Shaping a nanobody against the small subunit of exodeoxyribonuclease 7

The target, exodeoxyribonuclease 7 small subunit, has the sequence: MEEGMTYEKAYKELEQITTEIENESITVDVLADKVRRASELVEFCREKLRSAELEINKITSQSDSQISAK

The starting binder is a nanobody (VHH) of 123 residues: QVQLVESGGGLVQAGGSLRLSCAASGRTSDIRLIGWFRQAPGKERESVAAIITVIGKIHYADSVKGRFTISRDNSKNTVYLQMNSLKPEDTAVYYCAALVPSPDNPFEFSVYWGQGTQVTVSS

Co-folded model of the target and the binder:
């Protein structure tokens, strides 16, 4: 994945790939290239969401500990 | 590692309808695209409709939009092509195809083809 890729940039590129797929009849080779890139971008987005979930769980556990300090 | 078997082709009058089925077996959970391509006599094989599973989008060729509908059942092992308002120009061998990741690189794909089913539309 390119350096400097962000969730927003990846999502926008996925939108562009979706638009390109809606063209007229295309070859299986062209479709395969678009699917390859889309797969890379989807995996990047999934990793960004997983990382955000882990940070939220960490913050929630820290907050619960401070709240529960009795 | 994926096998595709088409059925449902035949002879139909112009304006009629047909429903093609593509039964997939083997390592079907890895499929990134599954859909229909067709080849008319003397022409190159062209896309008709495809489900791009990695992004959850459907592709249709302009020549079939509004007339053909691709769908997949809940098992995800069978893909259908409902063809309505058929024209003589739709006469072709229809092939099911799937893109599956290569063992060596998960972002490179092998293409698997079915045997094809003949659709003939008479005027």
């Amino acid at each position: 994945m390119e350096e400097g890729m962000t969730y927003e940039k990846a999502y926008k590129e996925l939108e562009q790939i979706t638009t390109e797929i809606e063209n007229e009849s295309i070859t299986v080779d062209v479709l395969a290239d678009k699917v390859r890139r889309a797969s890379e971008l989807v995996e990047f987005c999934r990793e960004k969401l997983r990382s955000a979930e882990l940070e939220i769980n960490k913050i929630t556990s820290q907050s619960d500990s401070q709240i529960s300090a009795k | 590692q994926v096998q595709l078997v088409e059925s449902g082709g035949g002879l139909v009058q112009a304006g009629g309808s047909l429903r093609l089925s593509c039964a997939a077996s083997g390592r079907t959970s890895d499929i990134r695209l599954i859909g229909w391509f067709r080849q008319a006599p003397g022409k190159e094989r062209e896309s008709v409709a495809a489900i791009i599973t990695v992004i959850g989008k459907i592709h249709y060729a302009d020549s079939v939009k509004g007339r053909f509908t691709i769908s997949r059942d809940n098992s995800k092992n069978t893909v259908y092509l409902q063809m309505n308002s058929l024209k003589p120009e739709d006469t072709a061998v229809y092939y099911c195809a799937a893109l599956v990741p290569s063992p060596d690189n998960p972002f490179e794909f092998s293409v698997y083809w079915g045997q094809g089913t003949q659709v003939t539309v008479s005027s």

Numbering is sequential along each chain and follows no antibody scheme. The site spans two helical stretches of the target and the loop from E24 to I26 between them. It offers nonpolar side chains, including I21, V28, L31, A32, V35 and V42, alongside the polar T18, E22, R36 and S39. All structures and outcomes here are computed rather than measured, and real binding may differ. Every mutation is in the binder, and each trial is compared with the working design, the best one up to that point.

If V54M, F107D and F109Q are introduced, as in the first trial, binding is predicted to stay about the same. In the starting design, V54 of CDR2 rests on the target's S39, while in CDR3 F107 lies against target S39 and E40 and F109 against target V35 and R36. The variant trades both rings for polar groups and has no reliable pose, so contacts cannot explain the tie. The starting design stays.

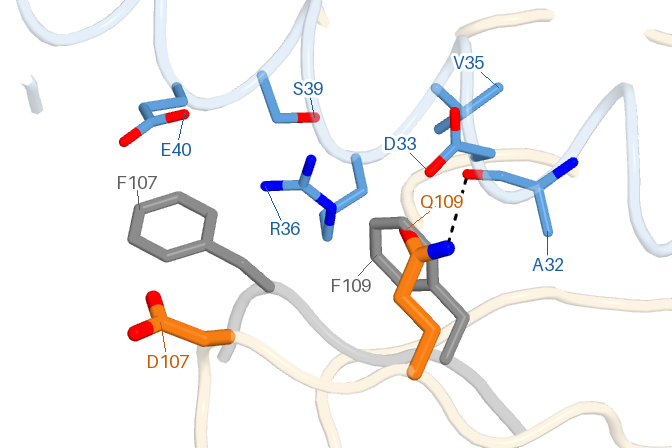
F109Q and F107D near target V35, R36, S39 and E40, with old side chains in gray, new ones in orange and target residues in blue. In every panel, a dashed line is a polar contact in that particular model; the discussion ignores those that don't recur across predictions.

The combination of R32F, I52H and F109L is predicted to be detrimental. R32, in CDR1, only grazes the target's V35 and S39, whereas I52, in CDR2, packs against target I21. The variant cannot be placed with confidence. A polar histidine may be a poor partner for isoleucine, but the mutations cannot be judged separately, and none is kept.

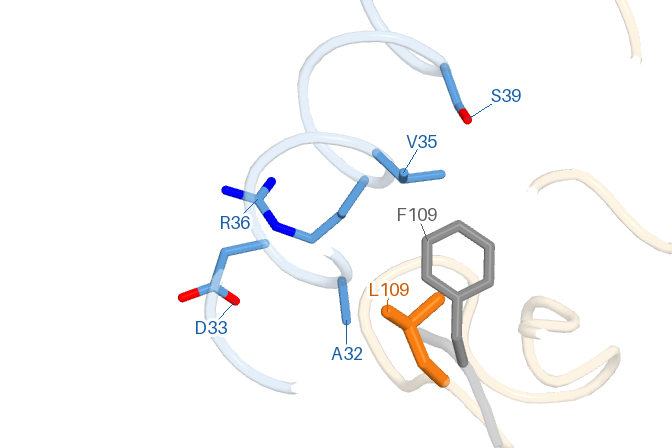
F109L, laid onto the earlier design's pose, near target V35, R36 and S39.

Predicted binding by the P101R, F107G and V111W variant far surpasses that of the working design. All three lie in CDR3. Where V111 hardly reached the target's V28, tryptophan covers both V28 and A32, a nonpolar patch well suited to a broad ring. G107 gives up the phenylalanine's packing, and R101, at a position that had no steady contact, just brushes target E43. Elsewhere, binder I52 reaches target V35 and binder K57 forms a salt bridge with target E22, though some contacts lapse, including the hydrogen bond from binder E46 to target S25. The tryptophan is a plausible source of the gain, but is not tested alone. This variant becomes the working design.

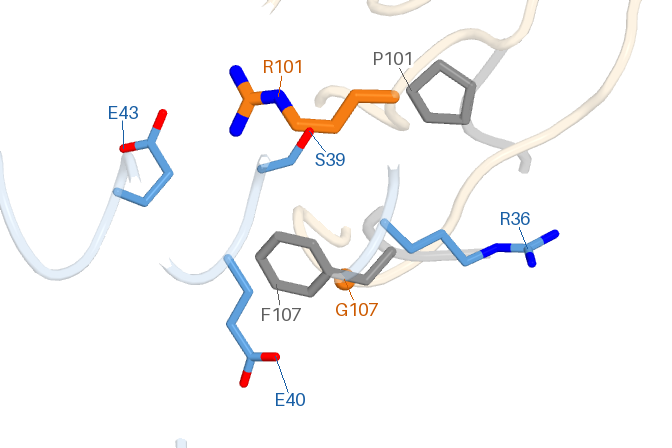
F107G and P101R with target R36, S39, E40 and E43.

With V54P and F109L, the complex is predicted to form more readily. Proline sits on the target's S39 and V42, as valine did. Leucine shifts the packing of position 109 from target R36 and S39 to V35 and R36, and an aliphatic partner for V35 may be the advantage. Binder R32 gains a hydrogen bond to target S39, and binder K65 one to the backbone of target E22, while K57 loses its salt bridge. Both mutations are carried forward.

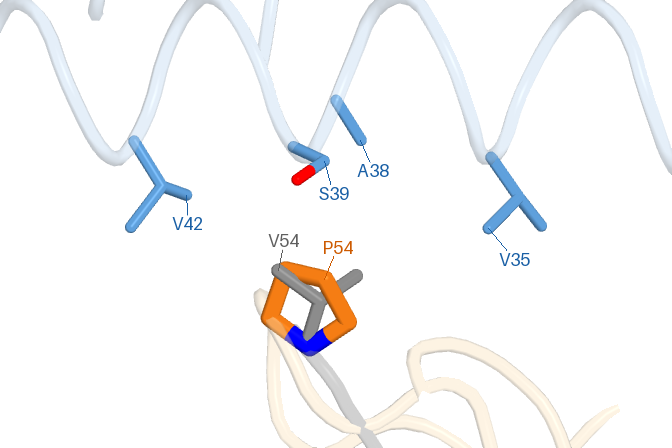
V54P beside target V35, A38, S39 and V42.

If L33P, I52D and G107P are introduced, binding is expected to weaken sharply. In the working design, L33 of CDR1 packs against the target's L31 and V35, I52 against target I21 and V35, and G107 skims target R36. No dependable pose emerges for the variant. Aspartate would put a charge against nonpolar side chains, and the prolines may distort their loops; either could account for the loss. The set is discarded.

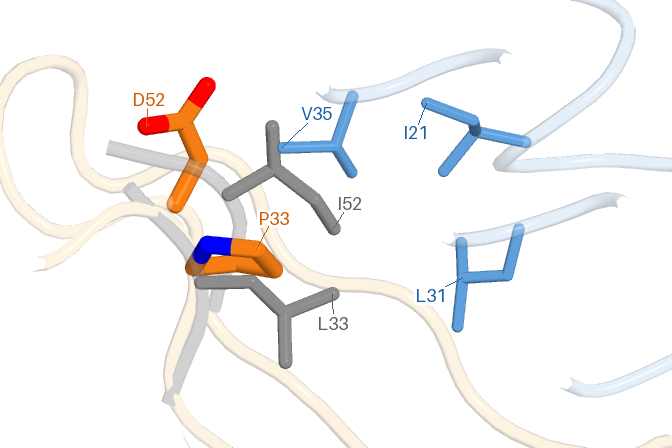
L33P and I52D, laid onto the earlier design's pose, with target I21, L31 and V35.

For predicted binding, P54V with E108D is neutral. Valine keeps the proline's contacts with the target's S39 and V42 and adds A38, while position 108 has no steady contact with either acidic side chain. The hydrogen bonds from binder R32 and K65 disappear at no evident net cost, suggesting that they contribute little. The working design is unchanged.

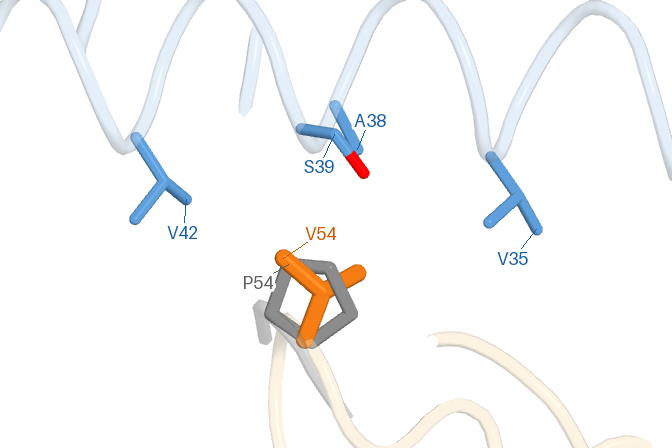
P54V with target V35, A38, S39 and V42.

Modelled binding by the L33F and K57R variant trails far behind that of the working design. L33 had fitted against the target's L31 and V35, and K57 of CDR2 against target T18, but the variant finds no convincing pose. Arginine preserves the positive charge, whereas phenylalanine brings a rigid ring into the nonpolar middle of the site, making it the likelier culprit. The pair is rejected.

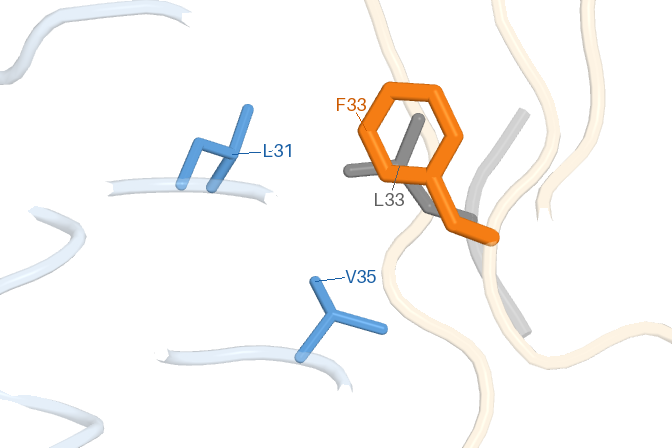
L33F next to target L31 and V35.

With P54V and P103S, the complex is expected to form about as readily as before. Valine again rests on the target's S39 and V42, and position 103 of CDR3 has no lasting contact as proline or serine. Binder K57 regains its salt bridge to target E22 as the R32 and K65 hydrogen bonds go. Proline and valine thus look interchangeable at 54, hinting that F109L supplied the earlier gain. Neither mutation is adopted.

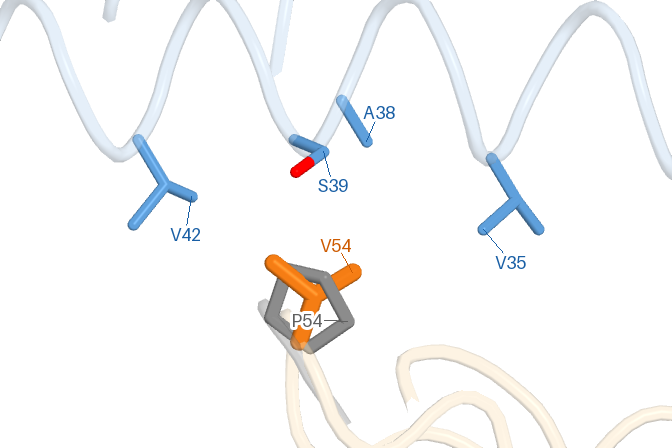
P54V against target V35, A38, S39 and V42.

If I55M and G107W are introduced, binding is predicted to weaken greatly. I55 of CDR2 had packed on the target's T18, and G107 lay at the fringe of target R36. With no trustworthy pose for the variant, the cause is uncertain: methionine may fit T18 less snugly, or the loop may no longer have room for a large ring at 107. The working design stands.

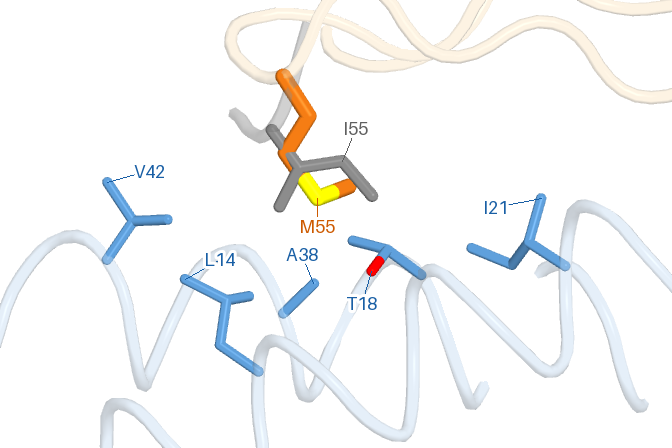
I55M among target L14, T18, I21, A38 and V42.

Together, K57H and G107E are predicted to be detrimental. Histidine keeps the lysine's contact with the target's T18 and adds packing and a hydrogen bond with target E22, and binder K65 exchanges its backbone hydrogen bond to E22 for a salt bridge. However, the glutamate at 107 lands close to the target's E40. Repulsion between these like charges may outweigh the new contacts, and both mutations are dropped.

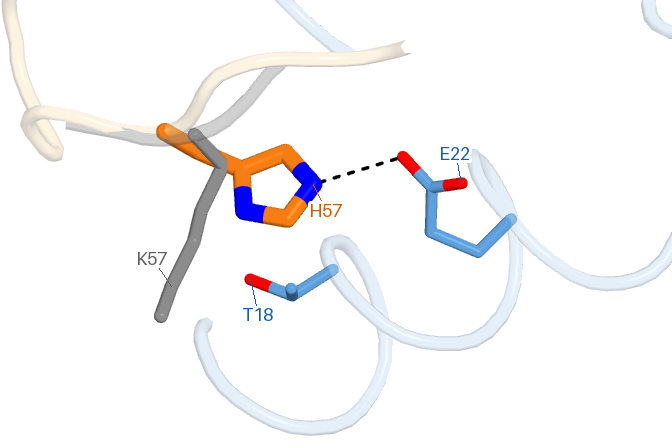
K57H with target T18 and E22.

Predicted binding by the L33M and K57R variant surpasses that of the working design. Arginine still lies on the target's T18 and now also packs against target E22, forming a salt bridge that suits its long reach and broad charged tip. Methionine keeps the leucine's contact with target V35 but lets go of L31. This variant differs from the L33F and K57R variant only at 33, so the predictions clearly prefer methionine to phenylalanine there, perhaps for its flexibility. How the gain divides between M33 and R57 is unresolved. Both enter the working design.

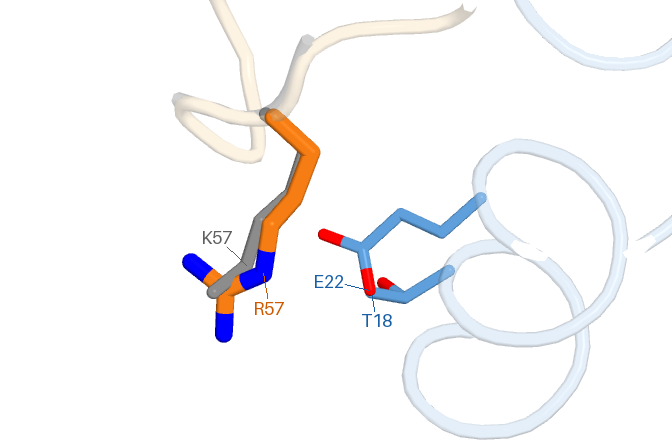
K57R with target T18 and E22.

With T53R, P54V and R57K, the complex is predicted to form less readily. Lysine retains the target's T18 but loses the arginine's packing and salt bridge with E22, and binder R32 leaves target S39. Position 53 has no steady contact before or after, and valine at 54, which covers target A38, S39 and V42, was tolerated earlier. This points to a benefit from R57, although an indirect effect of T53R remains possible. The working design is retained.

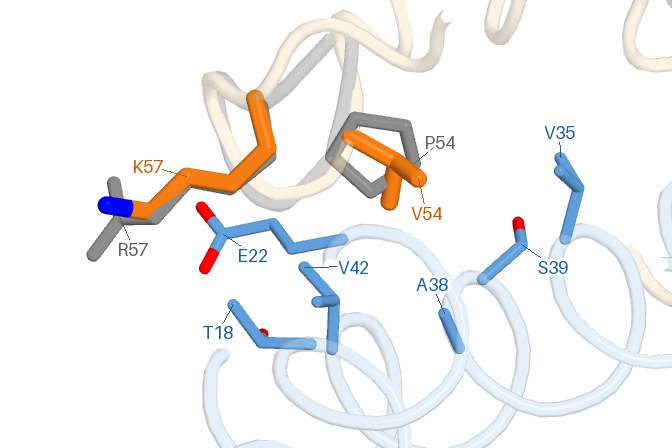
P54V and R57K with target T18, E22, V35, A38, S39 and V42.

If R32Q and I58A are introduced, binding is expected to stay about the same. Glutamine lies against the target's S39 as arginine did and adds a hydrogen bond, and binder P54 picks up target A38. Position 58 of CDR2 only skims target I21 and E22, whether as isoleucine or alanine. Once more, a hydrogen bond to S39 seems to count for little, and the mutations are not taken up.

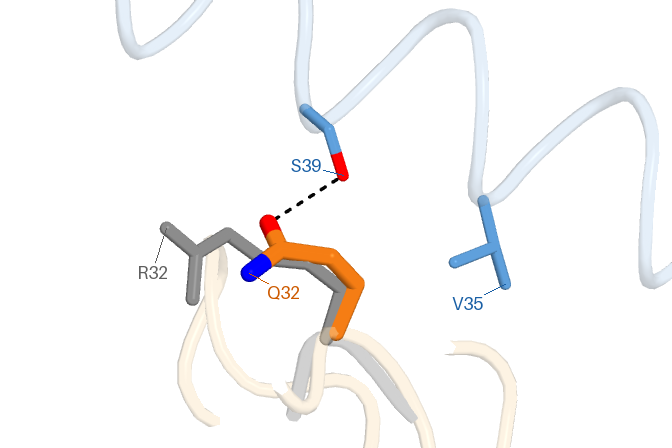
R32Q beside target V35 and S39.

The set M33H, H59W and L99I is predicted to be strongly detrimental. In the working design, H59 of CDR2 hydrogen-bonds to the backbone of the target's I21 and nestles against target I21, I26 and L31. M33 meets target V35, and L99 of CDR3 meets target A32 and V35. The variant yields no credible pose. Tryptophan may overfill the histidine's niche, while the other changes alter polarity and shape around V35. None is kept.

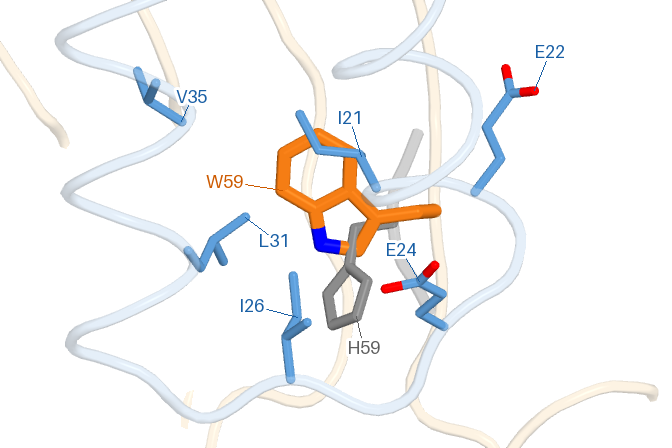
H59W, laid onto the earlier design's pose, with target I21, E22, E24, I26, L31 and V35.

Computed binding by the M33Y, P54D and I58V variant falls far short of that of the working design. Tyrosine reaches the target's L31 as well as V35, aspartate gains a hydrogen bond to target S39 but abandons V42, and V58 remains marginal. The pose shifts: binder W111 gains target L31, but the binder's I52, I55 and R57 lose their packing on target V35, T18 and E22, respectively. A ring at 33 or a charge at 54 may be displacing CDR2. The variant is set aside.

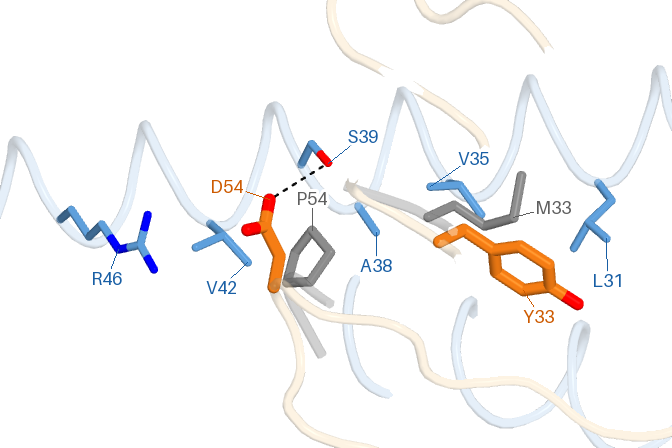
P54D and M33Y with target L31, V35, A38, S39, V42 and R46.

With I55V, R57Y and I58S, the complex is predicted to form far less readily. I55 and R57 had both leaned on the target's T18, with R57 also paired to target E22, while I58 was peripheral. The variant has no well-defined pose. Valine shortens the reach toward T18 and tyrosine cannot make the salt bridge, which together may loosen CDR2. These mutations are also left behind.

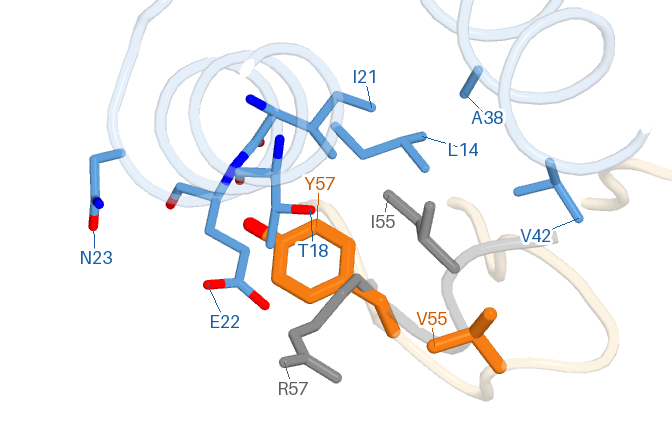
I55V and R57Y, laid onto the earlier design's pose, near target T18, I21 and E22.

The best design overall carries L33M, V54P, K57R, P101R, F107G, F109L and V111W. It is predicted to bind far better than the starting design, with moderate confidence in the modelled interface. Its sequence is: QVQLVESGGGLVQAGGSLRLSCAASGRTSDIRMIGWFRQAPGKERESVAAIITPIGRIHYADSVKGRFTISRDNSKNTVYLQMNSLKPEDTAVYYCAALVRSPDNPGELSWYWGQGTQVTVSS

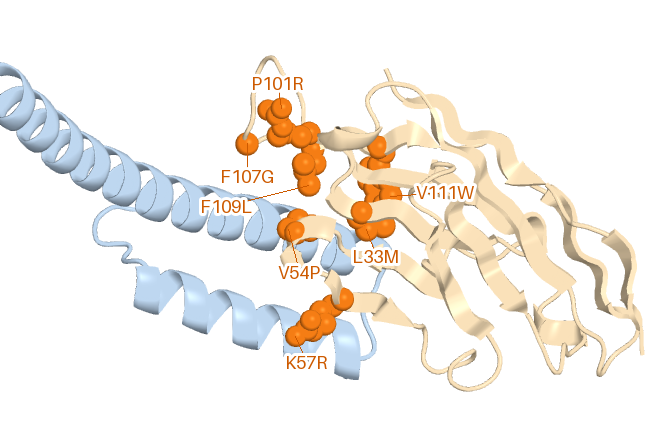
The whole final complex, with the target pale blue, the binder pale orange and the side chains that differ from the start as orange spheres.

Against this target, the predictions favor a largely nonpolar binding surface. The target's V35 is its center, enclosed by the binder's aliphatic M33, I52, L99 and L109. Aromatic side chains suit the neighboring patch, where binder W111 covers target V28 and A32 and framework F37 meets target V28 and L31. In CDR2, the favored choices are histidine at 59 against target I21, a compact proline or valine at 54 against target S39 and V42, isoleucine at 55 on target T18, and arginine at 57 to pair with target E22. Glycine is the favored residue at 107.

The predictions disfavor phenylalanine at binder position 33. Less certainly, since the mutations came in groups, they disfavor other rings at 33, polar or charged side chains at 52, aspartate at 54, tryptophan at 59, and bulk or negative charge at 107, near the target's E40. Extra hydrogen bonds appear to be no substitute for well-fitted nonpolar packing.